# Editing a minibinder against an RNA-binding S4 domain-containing protein

Target sequence: MVRIDAFLKNVGLHKSRSQAKRCCDDGRAQIAGVVVRPSQEVRVGDRLRVETGTQILELEVLEVPQRPVARACRSECYRLISREAVAEEILSFDDDA

Starting binder, 74 residues: MSKKKIIKRYKRKYKKFLKKYPDKEAQEAFKELIKAMEEIKEKIDDPYIFAYLMRQAFREIVRKAIEKRKEKQQ

The two are predicted to dock like this:
């Protein structure tokens, strides 16, 4: 079992477990359109929507690593479905990113 | 995490926003948002969903205020 906060860190979408947990606590992570707590299990095939600071990503989980993966292998763990940039001015007041 | 702490956090955020970008419409919208979220606090069990709703409404108010400011520059 791998928690979503660990998954996000392991595949490099957040730089630390603490950042990934804060992301979930702010309602910035969803599985199958459902906002999840940081302890939610991630499985292959899950559809994730995640706000990663300057971007909102929608992705499909392809692989669930138990440990951080090498930078070159990170994108092999998921298929990017869409990416939306967040305007910089909005980010400055949404400073939890 | 608690819904009370979430509301407190967003009160700080909107005051900070209005200090930099004074906007009467945004000010009233933030007051109405806080009132509405206080009223539904007991009706939403999941604090993660509560955080999401607060975040989405806050960002929409900010987006509108920033758009209005940009229109004045044209």
């Amino acid at each position: 079992m791998v928690r979503i906060d660990a998954f996000l860190k392991n595949v490099g979408l957040h730089k630390s477990r603490s950042q990934a947990k804060r992301c979930c606590d702010d309602g910035r992570a969803q599985i199958a359109g459902v906002v999840v707590r940081p302890s939610q299990e991630v499985r292959v095939g899950d559809r994730l929507r995640v706000e990663t600071g300057t971007q909102i990503l929608e992705l499909e989980v392809l692989e669930v690593p138990q440990r951080p993966v090498a930078r070159a292998c990170r994108s092999e763990c998921y298929r990017l479905i869409s990416r939306e940039a967040v305007a910089e001015e909005i980010l400055s007041f949404d400073d939890d990113a | 995490m608690s819904k009370k702490k979430i509301i407190k956090r967003y009160k700080r955020k909107y005051k900070k926003f209005l200090k930099k970008y004074p906007d009467k419409e945004a000010q009233e919208a933030f007051k109405e948002l806080i009132k509405a979220m206080e009223e539904i606090k007991e009706k939403i069990d999941d604090p993660y969903i509560f955080a999401y709703l607060m975040r989405q409404a806050f960002r929409e108010i900010v987006r509108k205020a920033i758009e209005k400011r940009k229109e004045k520059q044209q």

The target is an RNA-binding S4 domain-containing protein from the FCB group, possibly a single domain of it. The site combines acidic residues (Asp25, Asp26, Glu51, Glu89, Asp94, Asp96), hydrophobic ones (Val35, Ile90, Phe93) and the basic Arg28 and Arg37. The binder meets it mainly through helix 3, with help from helix 1.

All structures and binding changes here are computed, not measured. Each candidate is built from and compared with the baseline, the best design so far.

## 1. K20L/A51H/V62Y/K70N

K20L/A51H/V62Y/K70N ranks far worse than the starting baseline. Binder Lys20, Ala51 and Val62 originally rest on target Phe93, Asp26 and Ile90 respectively, while Lys70 pairs with target Glu89. The candidate cannot be placed reliably. Larger rings at 51 and 62 may crowd the interface, but no edit is tested alone.

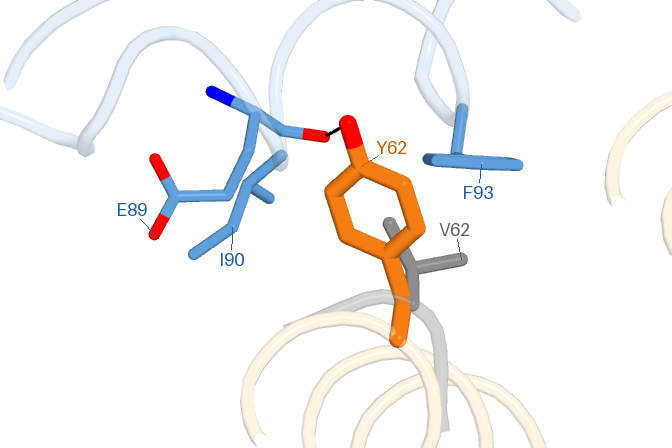
V62Y near target Glu89, Ile90 and Phe93, with the old side chain gray, the new one orange and target residues blue. Throughout, dashed lines are the polar contacts of just the one model drawn; the text follows the consensus of the predictions, so the two can differ.

## 2. K11L/K20R/F30A/I66L

K11L/K20R/F30A/I66L is predicted to be neutral and is not kept. Binder positions 11 and 30 make no lasting target contact, and Arg20 preserves the packing on target Phe93. Leu66 keeps target Glu89 but loses Ile90, which now meets binder Arg59 instead of Val62. These conservative interface swaps appear tolerated.

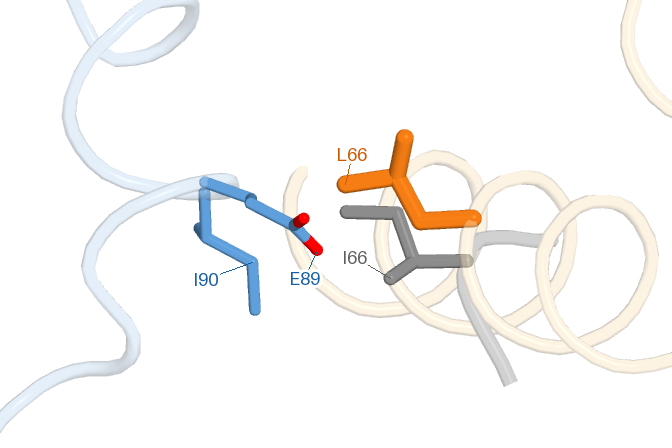
I66L beside target Glu89 and Ile90.

## 3. F17Y/Y48Q/Y52L/I66K

The calculation strongly disfavors F17Y/Y48Q/Y52L/I66K. In the baseline, binder Phe17 touches target Phe93, and Ile66 touches target Glu89 and Ile90. Binder Tyr48 covers target Cys24, Asp25, Arg37 and Pro38, while Tyr52 covers target Gly27 and Val35. No dependable arrangement emerges after editing, perhaps because so much packing changes at once.

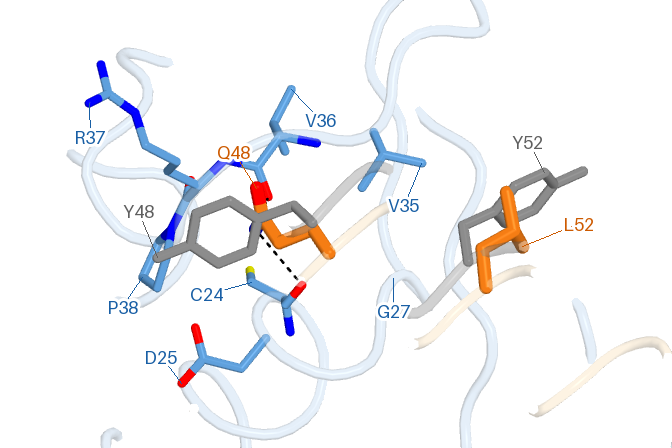
Y48Q/Y52L near target Asp25, Gly27, Val35 and Arg37.

## 4. K13M/K16E/R59K/K70R

K13M/K16E/R59K/K70R scores about level with the baseline, which stays. Binder Met13 and Glu16 settle on target Phe93 as Lys20 and Tyr21 leave it. Lys59 keeps the salt bridge to target Glu51 and touches Ile90, but loses Asp94. Arg70 gives up target Glu89. New packing may offset the lost charge pairs.

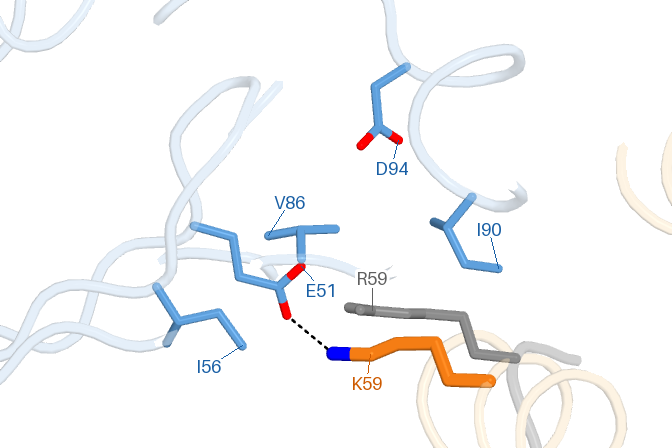
R59K near target Glu51, Ile90 and Asp94.

## 5. K16Y/Y21I/A51K/I66N

K16Y/Y21I/A51K/I66N scores far below the baseline. The edits alter binder contacts with target Phe93 (Tyr21 and, marginally, Lys16), Asp26 (Ala51), and Glu89 and Ile90 (Ile66). The resulting complex is too uncertain to interpret. As in candidate 1, Ala51 is enlarged, suggesting limited room there without proving it.

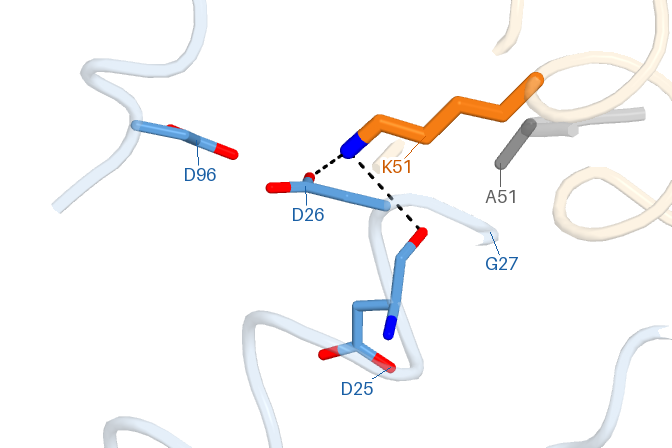
A51K near target Asp25, Asp26, Gly27 and Asp96.

## 6. K64E

K64E leaves the ranking essentially unchanged and is not adopted. Although binder position 64 lies on helix 3, neither side chain steadily engages the target, which may be why reversing its charge matters little.

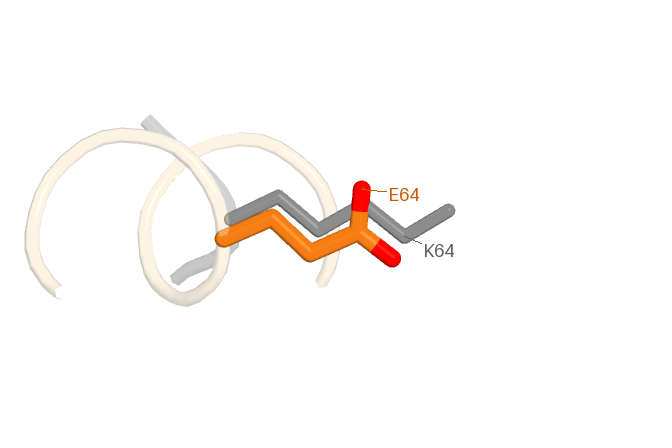
K64E, with no target residue close enough to draw.

## 7. K13R/K20R/Q27E/E38K

K13R/K20R/Q27E/E38K ranks better, and all four edits enter the baseline. On binder helix 1, Lys13 only grazes the target, whereas Arg13 forms salt bridges with target Asp26 and Asp96. Binder Arg55 also gains a bridge to Asp26. In exchange, binder Arg20 leaves target Phe93, Arg59 loses target Asp94, and Arg63 loses target Ile90. The helix 2 edits at 27 and 38 make no steady contact.

Arginine's broad guanidinium group can engage neighboring carboxylates, making K13R a plausible contributor, though its effect is not isolated.

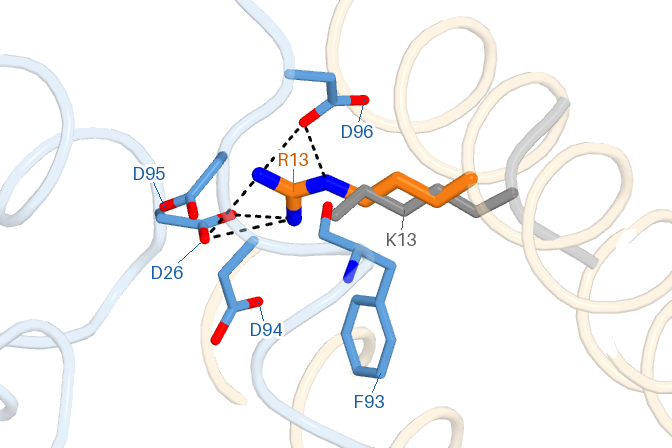
K13R near target Asp26, Phe93, Asp94 and Asp96.

## 8. R20T/Y48F/F58Y/I66M

Against the new baseline, R20T/Y48F/F58Y/I66M ranks far worse. Binder Thr20 gains target Phe93, Phe48 keeps the tyrosine's partners and adds target Val35, and Met66 stays on target Glu89. Binder Tyr58, however, only brushes Phe93, where Phe58 packs against it. An added hydroxyl may suit that hydrophobic contact poorly, but the contacts hardly explain so large a drop.

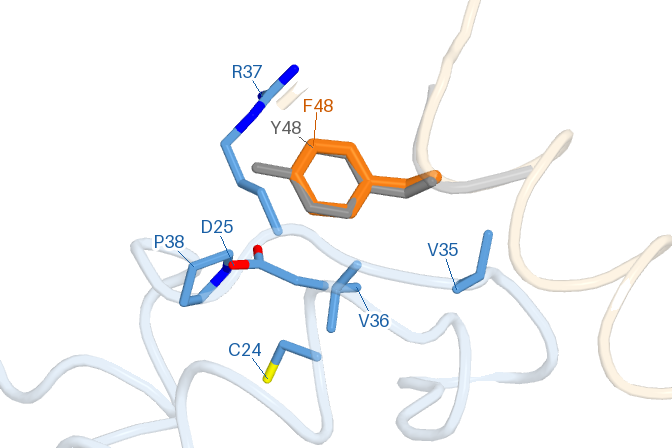
Y48F near target Cys24, Asp25, Val35 and Arg37.

## 9. K35E

K35E is predicted to be deleterious. This binder position on helix 2 has no steady target partner before or after, so contacts do not explain the result. Repulsion from the acidic site is conceivable, although the neutral K64E argues against a simple net-charge rule.

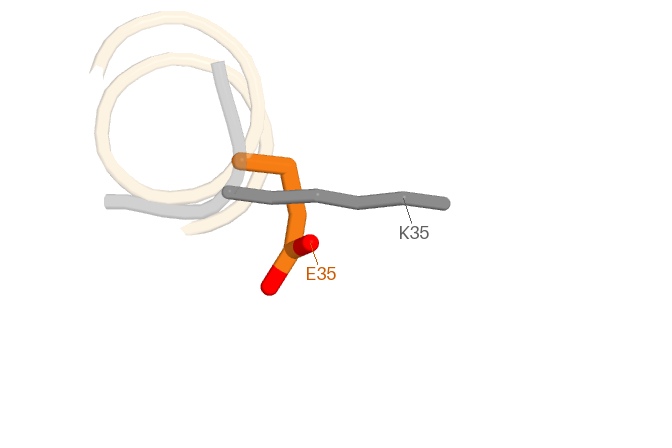
K35E, with no target residue within drawing range.

## 10. R9S/R12M/Y21F/Y48F

R9S/R12M/Y21F/Y48F is strongly disfavored by the calculation. Binder Ser9 loses the arginine's salt bridge to target Asp26, and position 12 remains without a partner. Binder Phe21 gains packing on target Glu89 and Phe93, while Phe48 retains the tyrosine's contacts. The missing bridge is a reasonable suspect, but Y48F, shared with candidate 8, could also contribute.

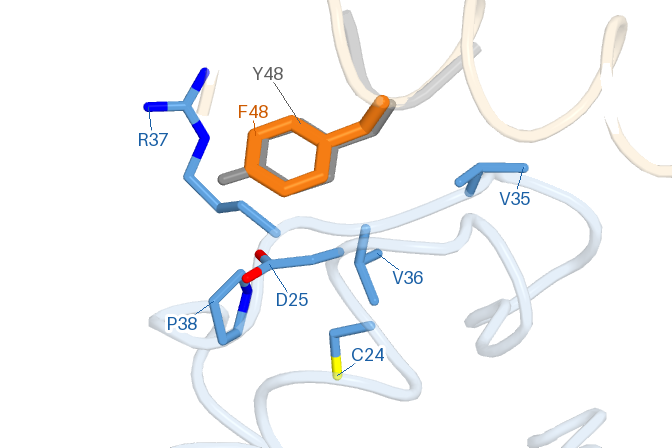
Y48F beside target Cys24, Asp25, Arg37 and Pro38.

## 11. K16V

K16V scores below the baseline. Binder Lys16 lightly touches target Ser92 and Asp96, whereas valine lies against target Phe93. An added hydrophobic contact therefore need not help. Valine's low helix propensity may be the cost. Lost charge is a less certain explanation, since neutral candidate 4 includes K16E.

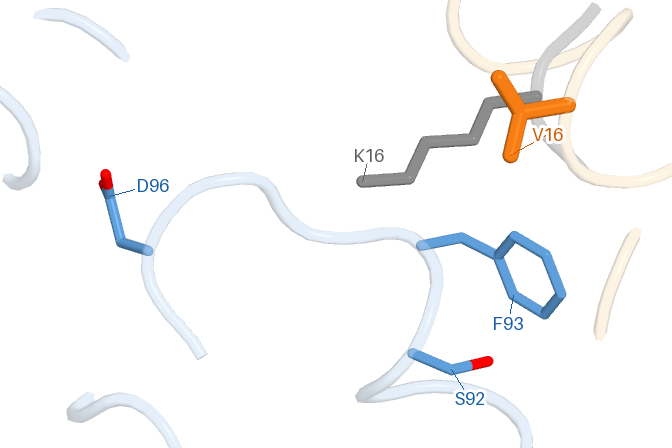
K16V near target Ser92, Phe93 and Asp96.

## 12. R55Y

With R55Y, the design ranks worse. Binder Arg55 bridges target Asp26, Glu51 and Asp94, despite lying close to the target's positive Arg28. Tyrosine rests on target Gly27, Arg28 and Glu51 and hydrogen-bonds to Glu51, but the binder shifts and its Arg59 loses the Glu51 bridge. A neutral ring apparently cannot replace a cation among these acids.

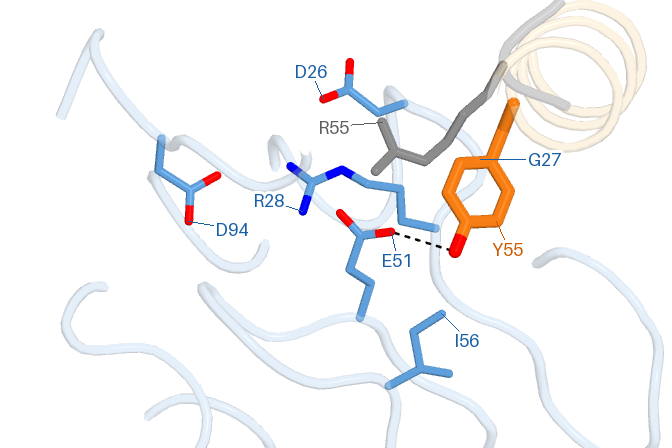
R55Y among target Asp26, Arg28, Glu51 and Asp94.

## 13. R9Y/R12F/I66R/K70Y

R9Y/R12F/I66R/K70Y is predicted to be strongly deleterious. In the baseline, binder Arg9 pairs with target Asp26, Ile66 and more faintly Lys70 touch target Glu89, and Arg12 has no steady partner. The candidate has no trustworthy placement. Losing Arg9 echoes candidate 10, again with other edits obscuring the cause.

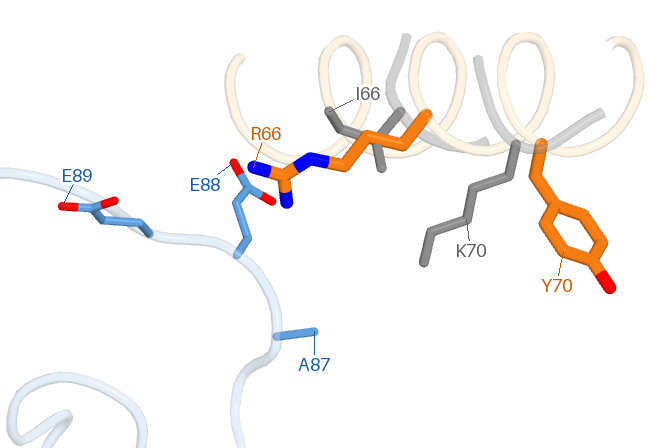
I66R/K70Y near target Ala87, Glu88 and Glu89.

## 14. Y52Q

Y52Q scores far below the baseline. Binder Tyr52 lies on target Val35, and with glutamine there the model finds no convincing complex. A flexible polar amide probably cannot replace the ring's broad packing surface. Losing this tyrosine may also contribute to candidate 3's result.

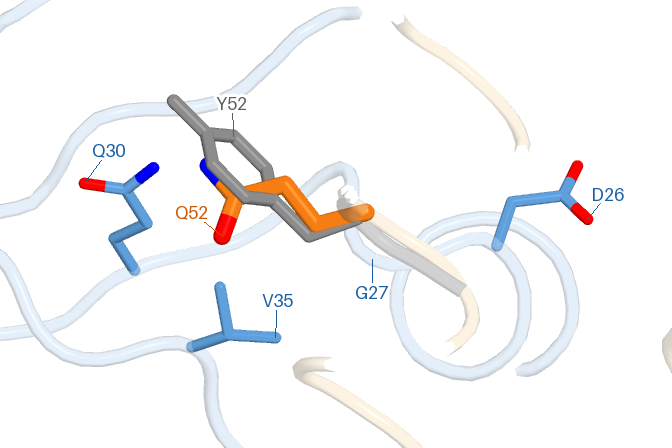
Y52Q near target Gly27, Gln30 and Val35.

## 15. R13I/K16S/F58R/R59I

The calculation disfavors R13I/K16S/F58R/R59I. Binder Ile13 trades bridges to target Asp26 and Asp96 for packing on Phe93, and Ser16 has no lasting contact. Binder Arg58 leaves Phe93 to pair with target Asp94, while Ile59 keeps target Ile90 but loses Glu51. Binder Arg55 also loses its Asp26 bridge. The new contacts seem not to compensate for the disrupted charge network.

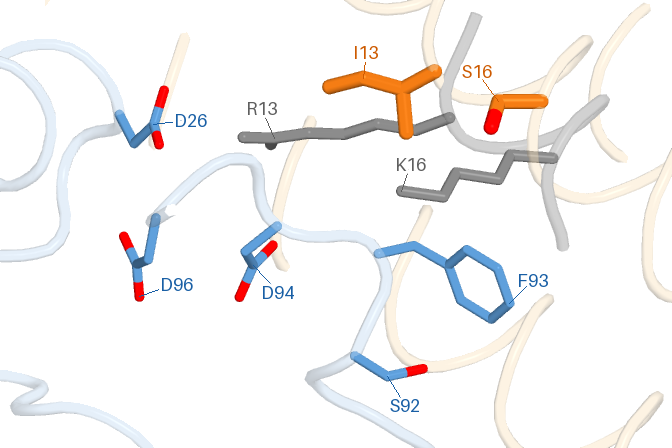
R13I/K16S near target Asp26, Ser92, Phe93 and Asp96.

## 16. Y48R

Y48R scores above the baseline and is carried forward. Binder Arg48 still packs against target Cys24, Asp25 and Arg37, loses Pro38, and adds a salt bridge to Asp25. Binder Ile49 now reaches target Val35, and Arg55 hydrogen-bonds to the target backbone at Asp26 and Gly27.

Arginine's long chain plausibly preserves packing while supplying a complementary charge. This seems to outweigh the nearby positive Arg37 and the lost bridges from binder Arg13 to target Asp26 and from binder Arg55 to target Asp94.

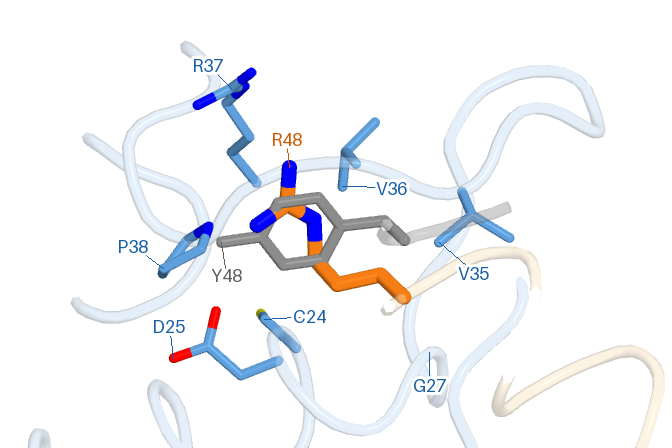
Y48R near target Cys24, Asp25, Val35 and Arg37.

## The resulting design

The best design is candidate 16, which carries K13R/K20R/Q27E/E38K/Y48R. It ranks far better than the start, and its interface is predicted with confidence.

Final sequence: MSKKKIIKRYKRRYKKFLKRYPDKEAEEAFKELIKAMKEIKEKIDDPRIFAYLMRQAFREIVRKAIEKRKEKQQ

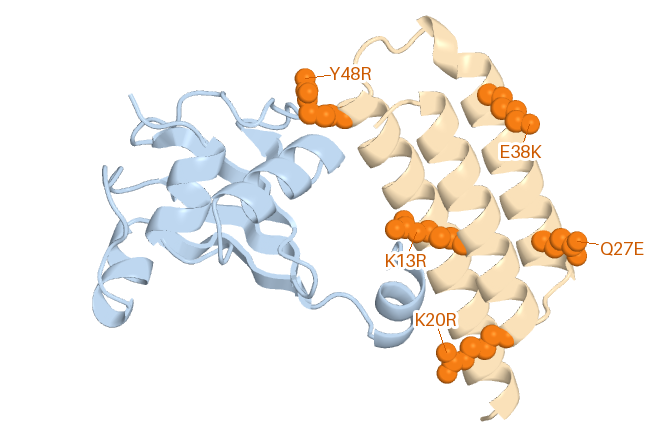
The whole final complex, with the target pale blue, the binder pale orange and side chains that differ from the start as orange spheres.

## What this target wants from a binder

The predictions favor long, positive side chains placed against the target's acids. In the final model, binder Arg48 pairs with target Asp25, and Arg55 with target Asp26 and Glu51. Single edits support both choices. Grouped edits give weaker support for binder Arg9 (target Asp26 and Asp96), Arg13 (target Asp96) and a cation at 59 (target Glu51 and Asp94).

They also favor keeping the surrounding packing, most clearly the aromatic binder Tyr52, which covers target Gly27 and Val35 and hydrogen-bonds to Gln30. More tentatively, the binder benefits from aromatic residues at 17, 21 and 58 around target Phe93, a small residue at 51, and aliphatic ones at 62 and 66 against target Ile90 and Glu89.

The calculations argue against removing the bridging charges, replacing Tyr52 with glutamine, or introducing K16V or K35E. Those last two show that an extra hydrophobic contact does not guarantee better predicted binding, and that a position without target contacts is not always free to change.